Side-chain recognition between a minibinder and an L,D-TPase domain protein

The target was an L,D-TPase catalytic domain-containing protein from Bacteroidota.

Target sequence: MTVLRPGDTLIIPGPRQAAVLLEKMANTWLDLNIPAFELRIMEGDSLLHRIPVRVGKNEQEFLATAGHEVDLRTRTGEGIIYRVNRYPIFIDPVKGERFKFTKRDDRRSTLMPQIPWLEPVVDGKRYGQLIHPTTNPRTLGKAASNGCIGASEADAWRIYFYAPIGTKIKIRYDLSAINSAGDTLHYRDVYAPKKKKPKAKTSSSILPSASFSTQICQCDQYF

Starting minibinder: SKEKARELLIKAYKEQLKEFDEQEAEALKKASGEDKEEIREFYAEQTKEYDEEVLQGLKIIDRN

Computed backbone of the complex, before any changes:
Amino acid sequence: MTVLRPGDTLIIPGPRQAAVLLEKMANTWLDLNIPAFELRIMEGDSLLHRIPVRVGKNEQEFLATAGHEVDLRTRTGEGIIYRVNRYPIFIDPVKGERFKFTKRDDRRSTLMPQIPWLEPVVDGKRYGQLIHPTTNPRTLGKAASNGCIGASEADAWRIYFYAPIGTKIKIRYDLSAINSAGDTLHYRDVYAPKKKKPKAKTSSSILPSASFSTQICQCDQYF
Amino acid sequence: SKEKARELLIKAYKEQLKEFDEQEAEALKKASGEDKEEIREFYAEQTKEYDEEVLQGLKIIDRN
């Protein structure tokens, strides 16, 4: 069993540091540019952290958990973090079974990451596109999820630290940006239409008649 | 604006509470008698924690 080493810098804030931290959280916001695969933690116009992420696939699929076809692309919009789930429950979407352990598991090897999930509401809609950790860091920088925004475990803790309920979030789709040196960066259009016509491509009209609380991710938070 | 962010949070909060109620009702239909109390306790605790966090979120919005 491996524990954190004493040399790791874990800052437990004192009362003054806690007050400063609360003030910074009041001014922090999240900025996700989908084609850049990058979530920025901002304070006003200042960049605090640049986080590589995984975003949703450029696909539409029938999801058994939803009971209909779902557009798996991560959706754009402006809004807030409206929910933080500190005790996520992991359910295998194929078997419908809850699990607590991952990879190489016997009962005592490794718990699933108990890192809080964040749920945004953007443009007044709850798309179920959670911000959560991935145990497969090779998918960072790819459009490889069922709509959710994946980060490394360390970065998932960092996002949670800066983004309590009420934190502003902007999810955008900008194919170019200007870096600090003044250069124009160009990103691949990862959601470009495919040459083959996808069957039953449904623009995101998942309406109230669909299963309530459809999450794009296959994780579930109920018993 | 602060007002729009507050309205968005309150709307999302009400929708999430309705989801908790619906999830609890569905779980109770499937449960044996012994499990029902555990299910009710689970959703009561989820709601309590969520209520507290939404109150804190409203304070954060109001500070901006």
């Amino acid at each position: 069993m491996t524990v954190l080493r004493p040399g790791d810098t874990l800052i437990i804030p004192g009362p003054r540091q806690a007050a400063v931290l609360l003030e910074k959280m009041a001014n922090t916001w999240l900025d996700l540019n989908i084609p850049a695969f990058e979530l920025r933690i901002m304070e006003g116009d200042s960049l605090l952290h640049r986080i590589p992420v995984r975003v949703g696939k450029n696909e539409q699929e029938f999801l058994a958990t939803a009971g209909h076809e779902v557009d798996l692309r991560t959706r754009t919009g402006e809004g807030i973090i409206y929910r933080v789930n500190r005790y996520p429950i992991f359910i295998d979407p194929v078997k419908g079974e809850r699990f607590k352990f991952t990879k190489r598991d016997d009962r005592r090897s490794t718990l699933m990451p108990q890192i809080p999930w964040l749920e945004p509401v953007v443009d007044g809609k709850r798309y179920g596109q959670l911000i959560h950790p991935t145990t497969n860091p090779r998918t960072l920088g790819k459009a490889a999820s069922n709509g959710c925004i994946g980060a490394s475990e360390a970065d998932a803790w960092r996002i949670y630290f800066y983004a309590p309920i009420g934190t502003k979030i902007k999810i955008r789709y900008d194919l170019s940006a200007i870096n600090s040196a003044g250069d124009t960066l160009h990103y691949r259009d990862v959601y470009a239409p495919k040459k083959k016509k996808p069957k039953a491509k449904t623009s995101s009209s998942i309406l109230p008649s669909a299963s309530f609380s459809t999450q794009i991710c296959q994780c579930d938070q109920y018993f | 604006s602060k007002e729009k962010a507050r309205e968005l949070l309150i709307k999302a909060y009400k929708e999430q509470l309705k989801e908790f109620d619906e999830q609890e009702a569905e779980a109770l239909k499937k449960a044996s008698g012994e499990d029902k109390e555990e299910i009710r306790e689970f959703y009561a605790e989820q709601t309590k924690e969520y209520d507290e966090e939404v109150l804190q979120g409203l304070k954060i919005i109001d500070r901006n």

All structures and changes in binding described here came from prediction, not from experiment.

The first mutant, A12V, ranked higher than the starting design. In the binder's first helix, alanine had touched only the target's Y82, whereas valine also reached V121 and R126. The branched side chain probably filled the space among them more fully, although binder L8 and F42 lost some contacts. A12V became the baseline, the best design so far, on which further mutations were made.

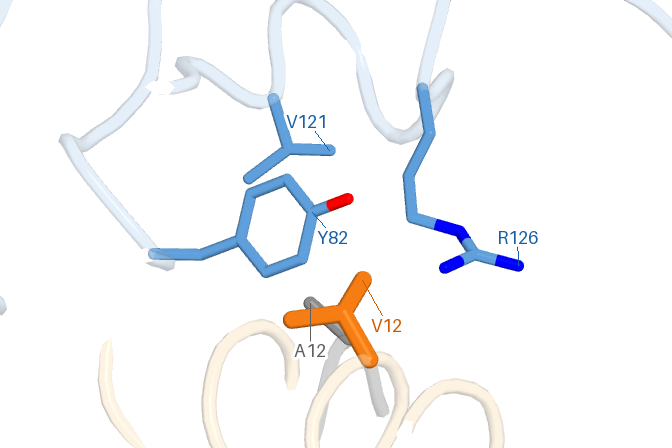
A12V beside target Y82, V121 and R126, with the old side chain gray, the new one orange and target residues blue. In every panel, a dashed line is a polar contact in that particular model; some don't hold up in repeat predictions, and the text doesn't count them.

L8V/E38I had a negative predicted effect. Valine at position 8 kept leucine's contact with target V121 and added G124, while in the second helix isoleucine lost the contact that glutamate had made with target F223. Either the shorter side chain at 8 or the lost contact at 38 could have been responsible, and neither mutation was kept.

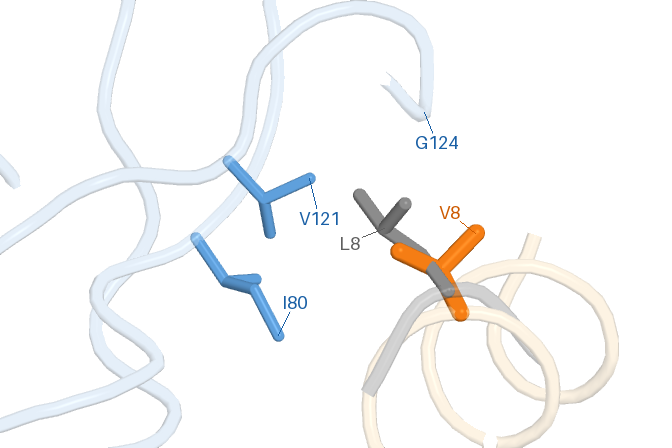
L8V with target I80, V121 and G124.

E38A/E53D also ranked below the baseline. Alanine at 38 only grazed target F223. Aspartate at 53 stayed against target I165 and formed a salt bridge with R86, so a new charge pair was not enough to carry the mutant. Weaker contact with F223 was a feature shared with the previous mutant, but its role was not isolated.

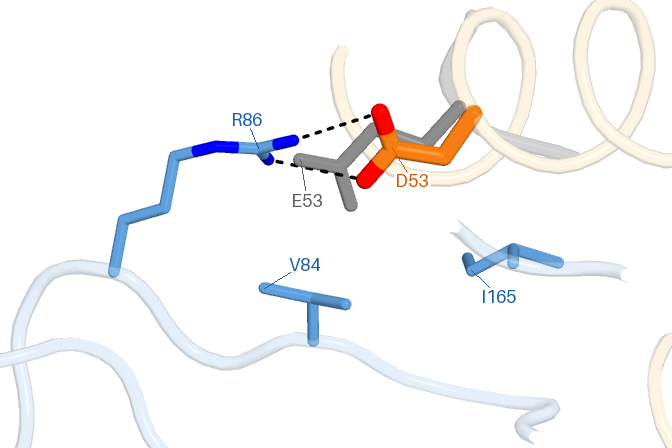
E53D with target V84, R86 and I165.

For E53S/R63Y the predicted effect was neutral. Serine preserved the contact with target I165. Near the binder's C terminus, arginine had only brushed L22 and A26 of a target helix, while tyrosine lay against both and against E23. The added contact brought no net gain, unless the serine offset it, and the baseline stood.

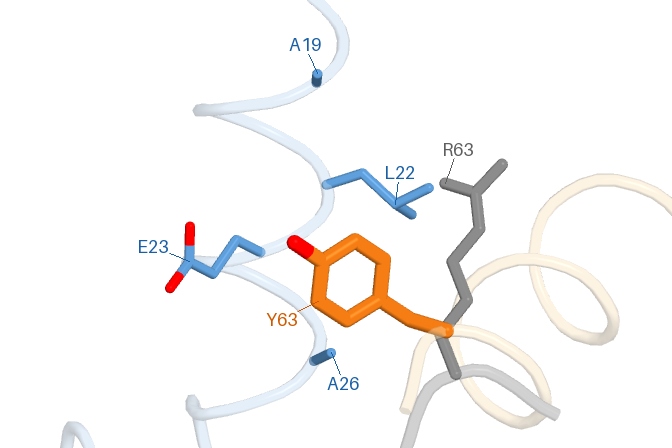
R63Y with target A19, L22, E23 and A26.

Q23N/I39M ranked far lower. In the baseline, binder Q23 had made glancing contact with target Q221, and binder I39 had rested against F223, both at the target's C terminus. The mutant could not be placed on the target with confidence, so its contacts offered no explanation and the loss could not be assigned to either mutation.

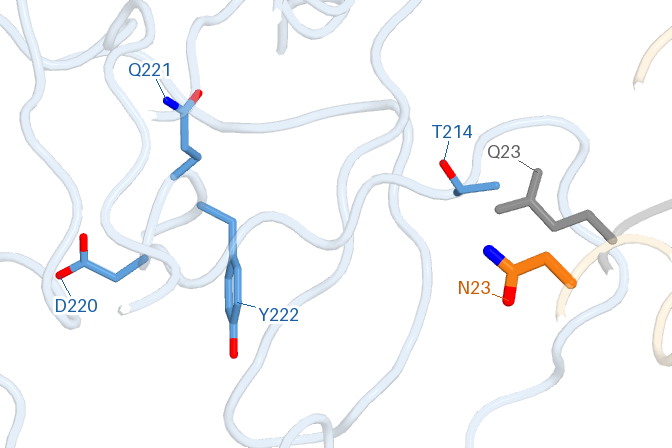
Q23N with target T214, D220, Q221 and Y222.

The predicted effect of Q16D was strongly negative. Glutamine in the first helix had lain against target R83. Aspartate kept that contact and formed salt bridges with R83 and R126, but the binder shifted. New contacts appeared elsewhere, while binder L9, V12 and E15 lost their packing against target I80, V121 and R126, respectively. The short carboxylate may have reached the arginines only at the expense of the surrounding fit.

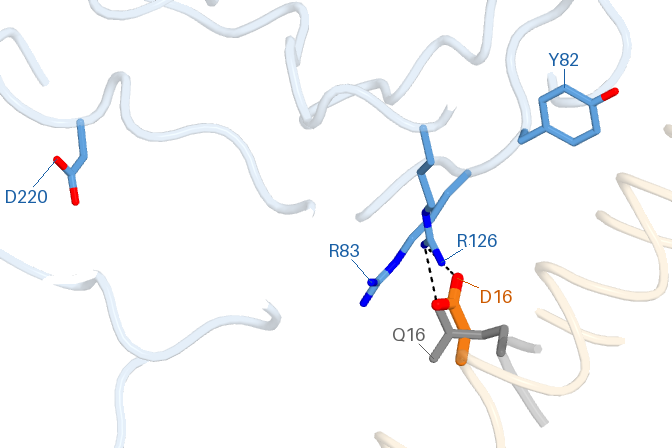
Q16D with target Y82, R83, R126 and D220.

V12L left the ranking essentially unchanged. Leucine touched the same target residues as valine, Y82, V121 and R126, while binder I60 gained a contact with target G166 and binder E15 no longer lay against R126. The site apparently preferred something larger than alanine but gained nothing from growth beyond valine, which was retained.

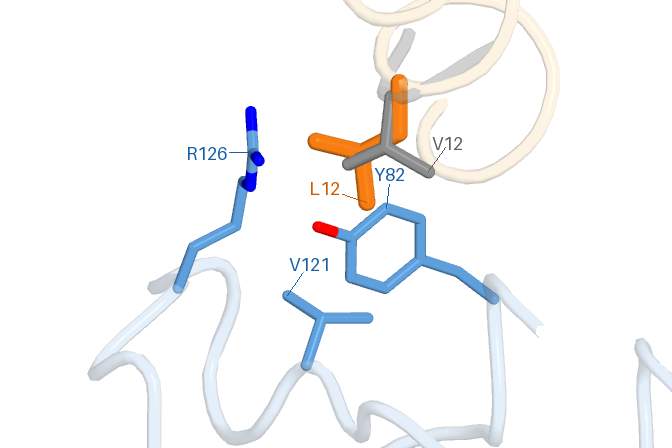
V12L with target Y82, V121 and R126.

L8F fell far below the baseline in rank. Leucine had rested on target V121, whereas phenylalanine touched G124 instead, and binder E15 lost its packing against R126. The rigid ring was probably too bulky for the space that leucine occupied.

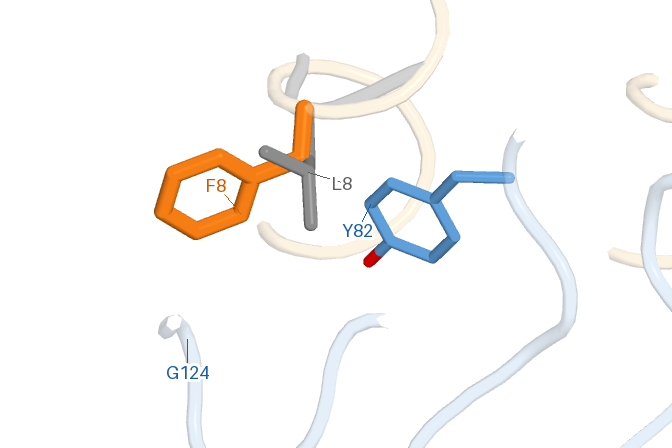
L8F with target Y82 and G124, the old binder overlaid on the new pose.

With K11R the predicted effect was positive. Lysine in the first helix had scarcely reached G124, in a target loop, but arginine hydrogen-bonded to its backbone. The charge was unchanged, so the gain probably came from the reach and multiple hydrogen-bond donors of the guanidinium group. This mutant became the baseline.

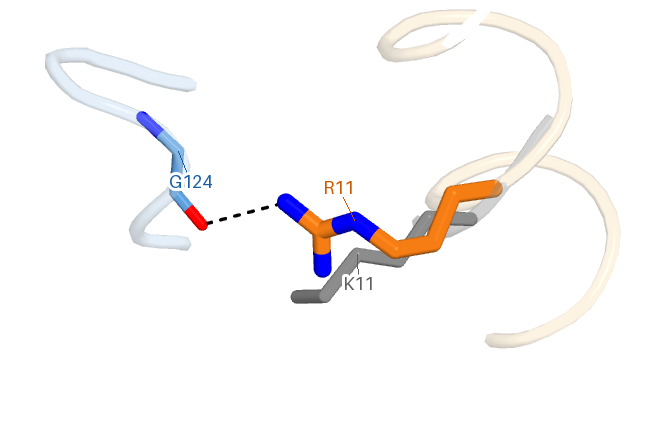
K11R with target G124.

E26A/N64Q ranked higher still. Binder position 26 made no lasting contact with either side chain. At the binder's C terminus, asparagine had hydrogen-bonded to the backbone of target A26; glutamine bonded to the backbone of G166 instead and lay against target A26 and K168. Binder R63 also settled against target L22. The extra methylene at 64 was the more visible explanation, although it was not tested alone. Both mutations were carried forward.

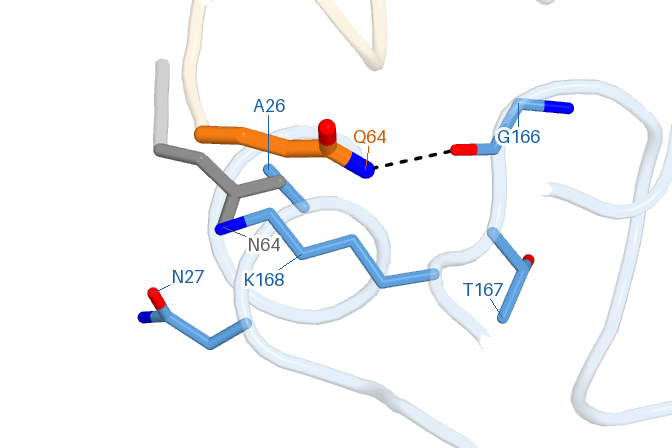
N64Q with target A26, N27, G166, T167 and K168.

E15R had a negative predicted effect. Glutamate in the first helix had lain along target R126 and formed a salt bridge with it, and arginine put a like charge there instead. The hydrogen bonds from binder R11 to target G124 and from binder Q16 to R126 also disappeared, suggesting that repulsion disturbed the neighboring interactions too.

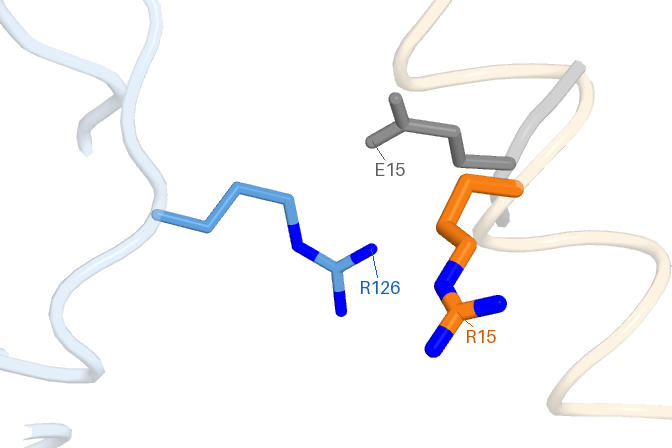
E15R with target R126.

A large drop in rank followed Q46D/I61Y. In the second helix, aspartate lost the faint contact that glutamine had made with target R83. Tyrosine kept isoleucine's contact with target G166 and added a hydrogen bond to its backbone. However, binder I60, Q64 and E15 lost packing against target P164, A26 and R126, respectively. The larger ring may have displaced its neighbors, but the aspartate could also have contributed.

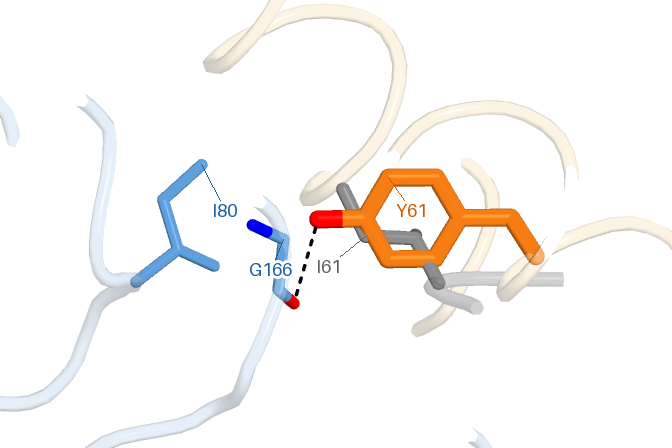
I61Y with target I80 and G166.

K59L made no appreciable difference to the ranking and was not kept. Lysine, late in the second helix, had only skimmed target L22, and leucine made no consistent contact. A hydrophobic side chain apparently had nothing to cover from this position.

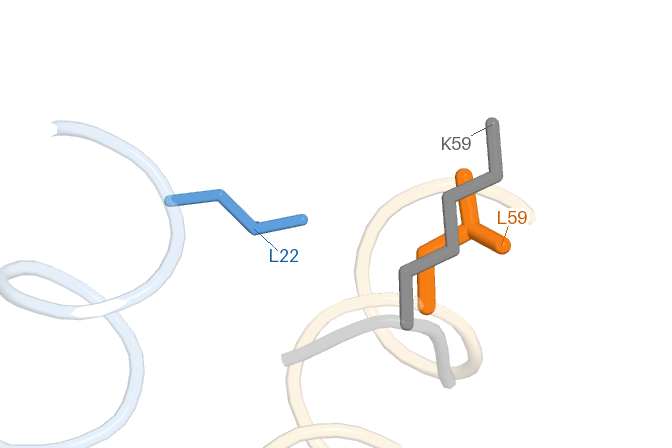
K59L with target L22.

The predicted effect of F42I/E53Q was positive. Neither phenylalanine nor isoleucine at 42 held a stable contact with the target. At 53, glutamate had formed a salt bridge with target R86 in this baseline; glutamine exchanged it for a hydrogen bond to the backbone of V84 and remained against I165. An amide can donate a hydrogen bond, which the carboxylates and the much shorter serine tried here were less suited to do. That may explain the gain, though an indirect effect of F42I was not excluded. Both mutations entered the baseline.

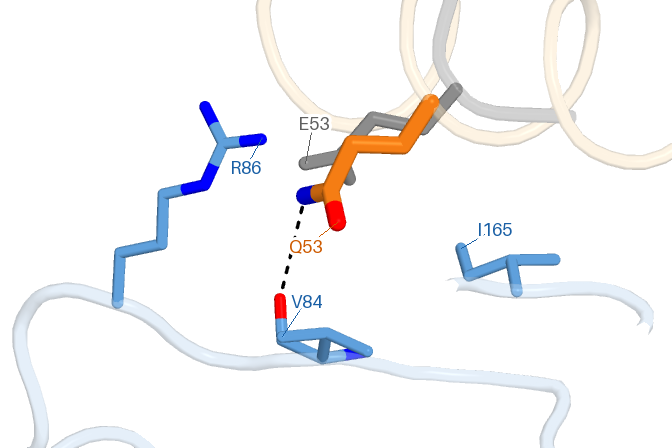
E53Q with target V84, R86 and I165.

R63A ranked about level with the baseline. Arginine had touched target L22 and formed a salt bridge with E23, and alanine kept only the L22 contact. Elsewhere, binder I42 gained a contact with target I89 and binder L8 lost one with I80. The salt bridge seemed dispensable, consistent with the earlier tolerance of tyrosine, but arginine stayed.

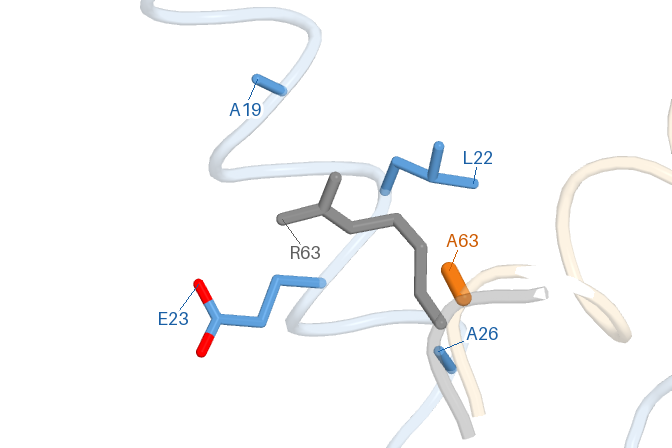
R63A with target A19, L22, E23 and A26.

A27L had a negligible predicted effect. Alanine in the first helix had made no persistent contact, whereas leucine reached target I91. Binder Q16 and K30 gained hydrogen bonds to target Y82 and the P93 backbone, respectively, and binder E38 formed a salt bridge with R98. The contacts did not explain why these additions brought no benefit, and the mutation was not adopted.

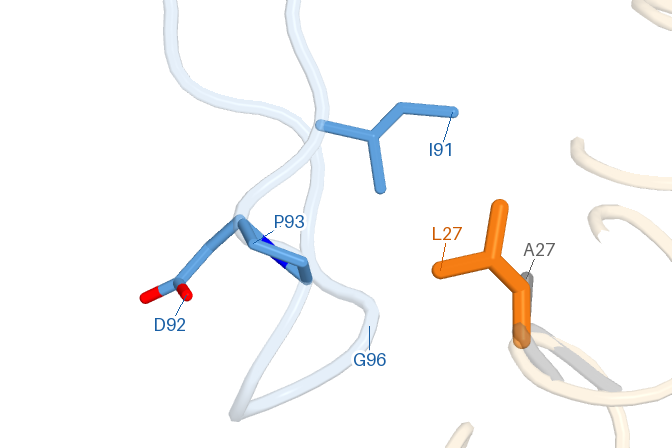
A27L with target I91, D92, P93 and G96, the old binder overlaid on the new pose.

The best design overall carried K11R/A12V/E26A/F42I/E53Q/N64Q. It ranked far higher than the starting design, and its interface was predicted with confidence.

Final minibinder: SKEKARELLIRVYKEQLKEFDEQEAAALKKASGEDKEEIREIYAEQTKEYDEQVLQGLKIIDRQ

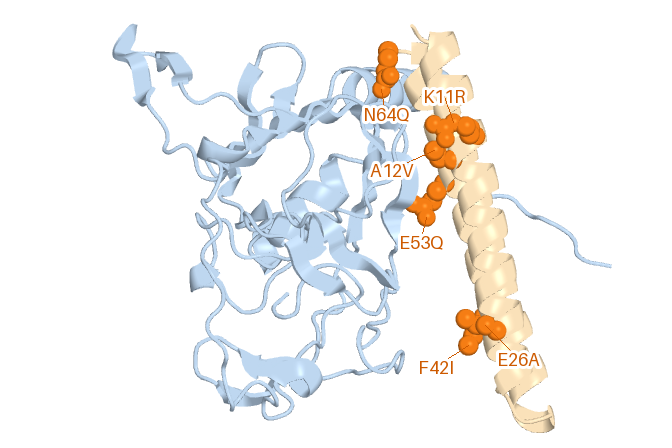
The final complex, with the target pale blue, the binder pale orange and side chains that differ from the start as orange spheres.

Against this target, the predictions favored a first helix with aliphatic side chains on the patch formed by target I80, Y82 and V121: leucine at binder positions 8 and 9, and valine or leucine at 12. Beside them, they favored arginine at 11 for the target's G124 backbone, and glutamate at 15 and neutral glutamine at 16 for target R126, which also paired with binder E19.

On the binder's second helix, Y50 and Q53 bonded to the target backbone at Y82 and V84 and covered I165, while E49 paired with target R86. Binder I60 and I61 supplied hydrophobic contact around target L22, M25, A26, P164 and G166, and Q64 reached the G166 backbone. The support for both new glutamines came from double mutants, and binder positions 9, 19, 49, 50 and 60 were never varied. Positions 27, 59 and 63 tolerated the changes tried.

The predictions disfavored an aromatic ring at binder position 8, a positive charge at 15 and aspartate at 16, and, less certainly, tyrosine at 61 and changes at 23, 38 or 39. On the whole, they favored modest changes that filled a small space or reached the target's backbone over added bulk or extra salt bridges.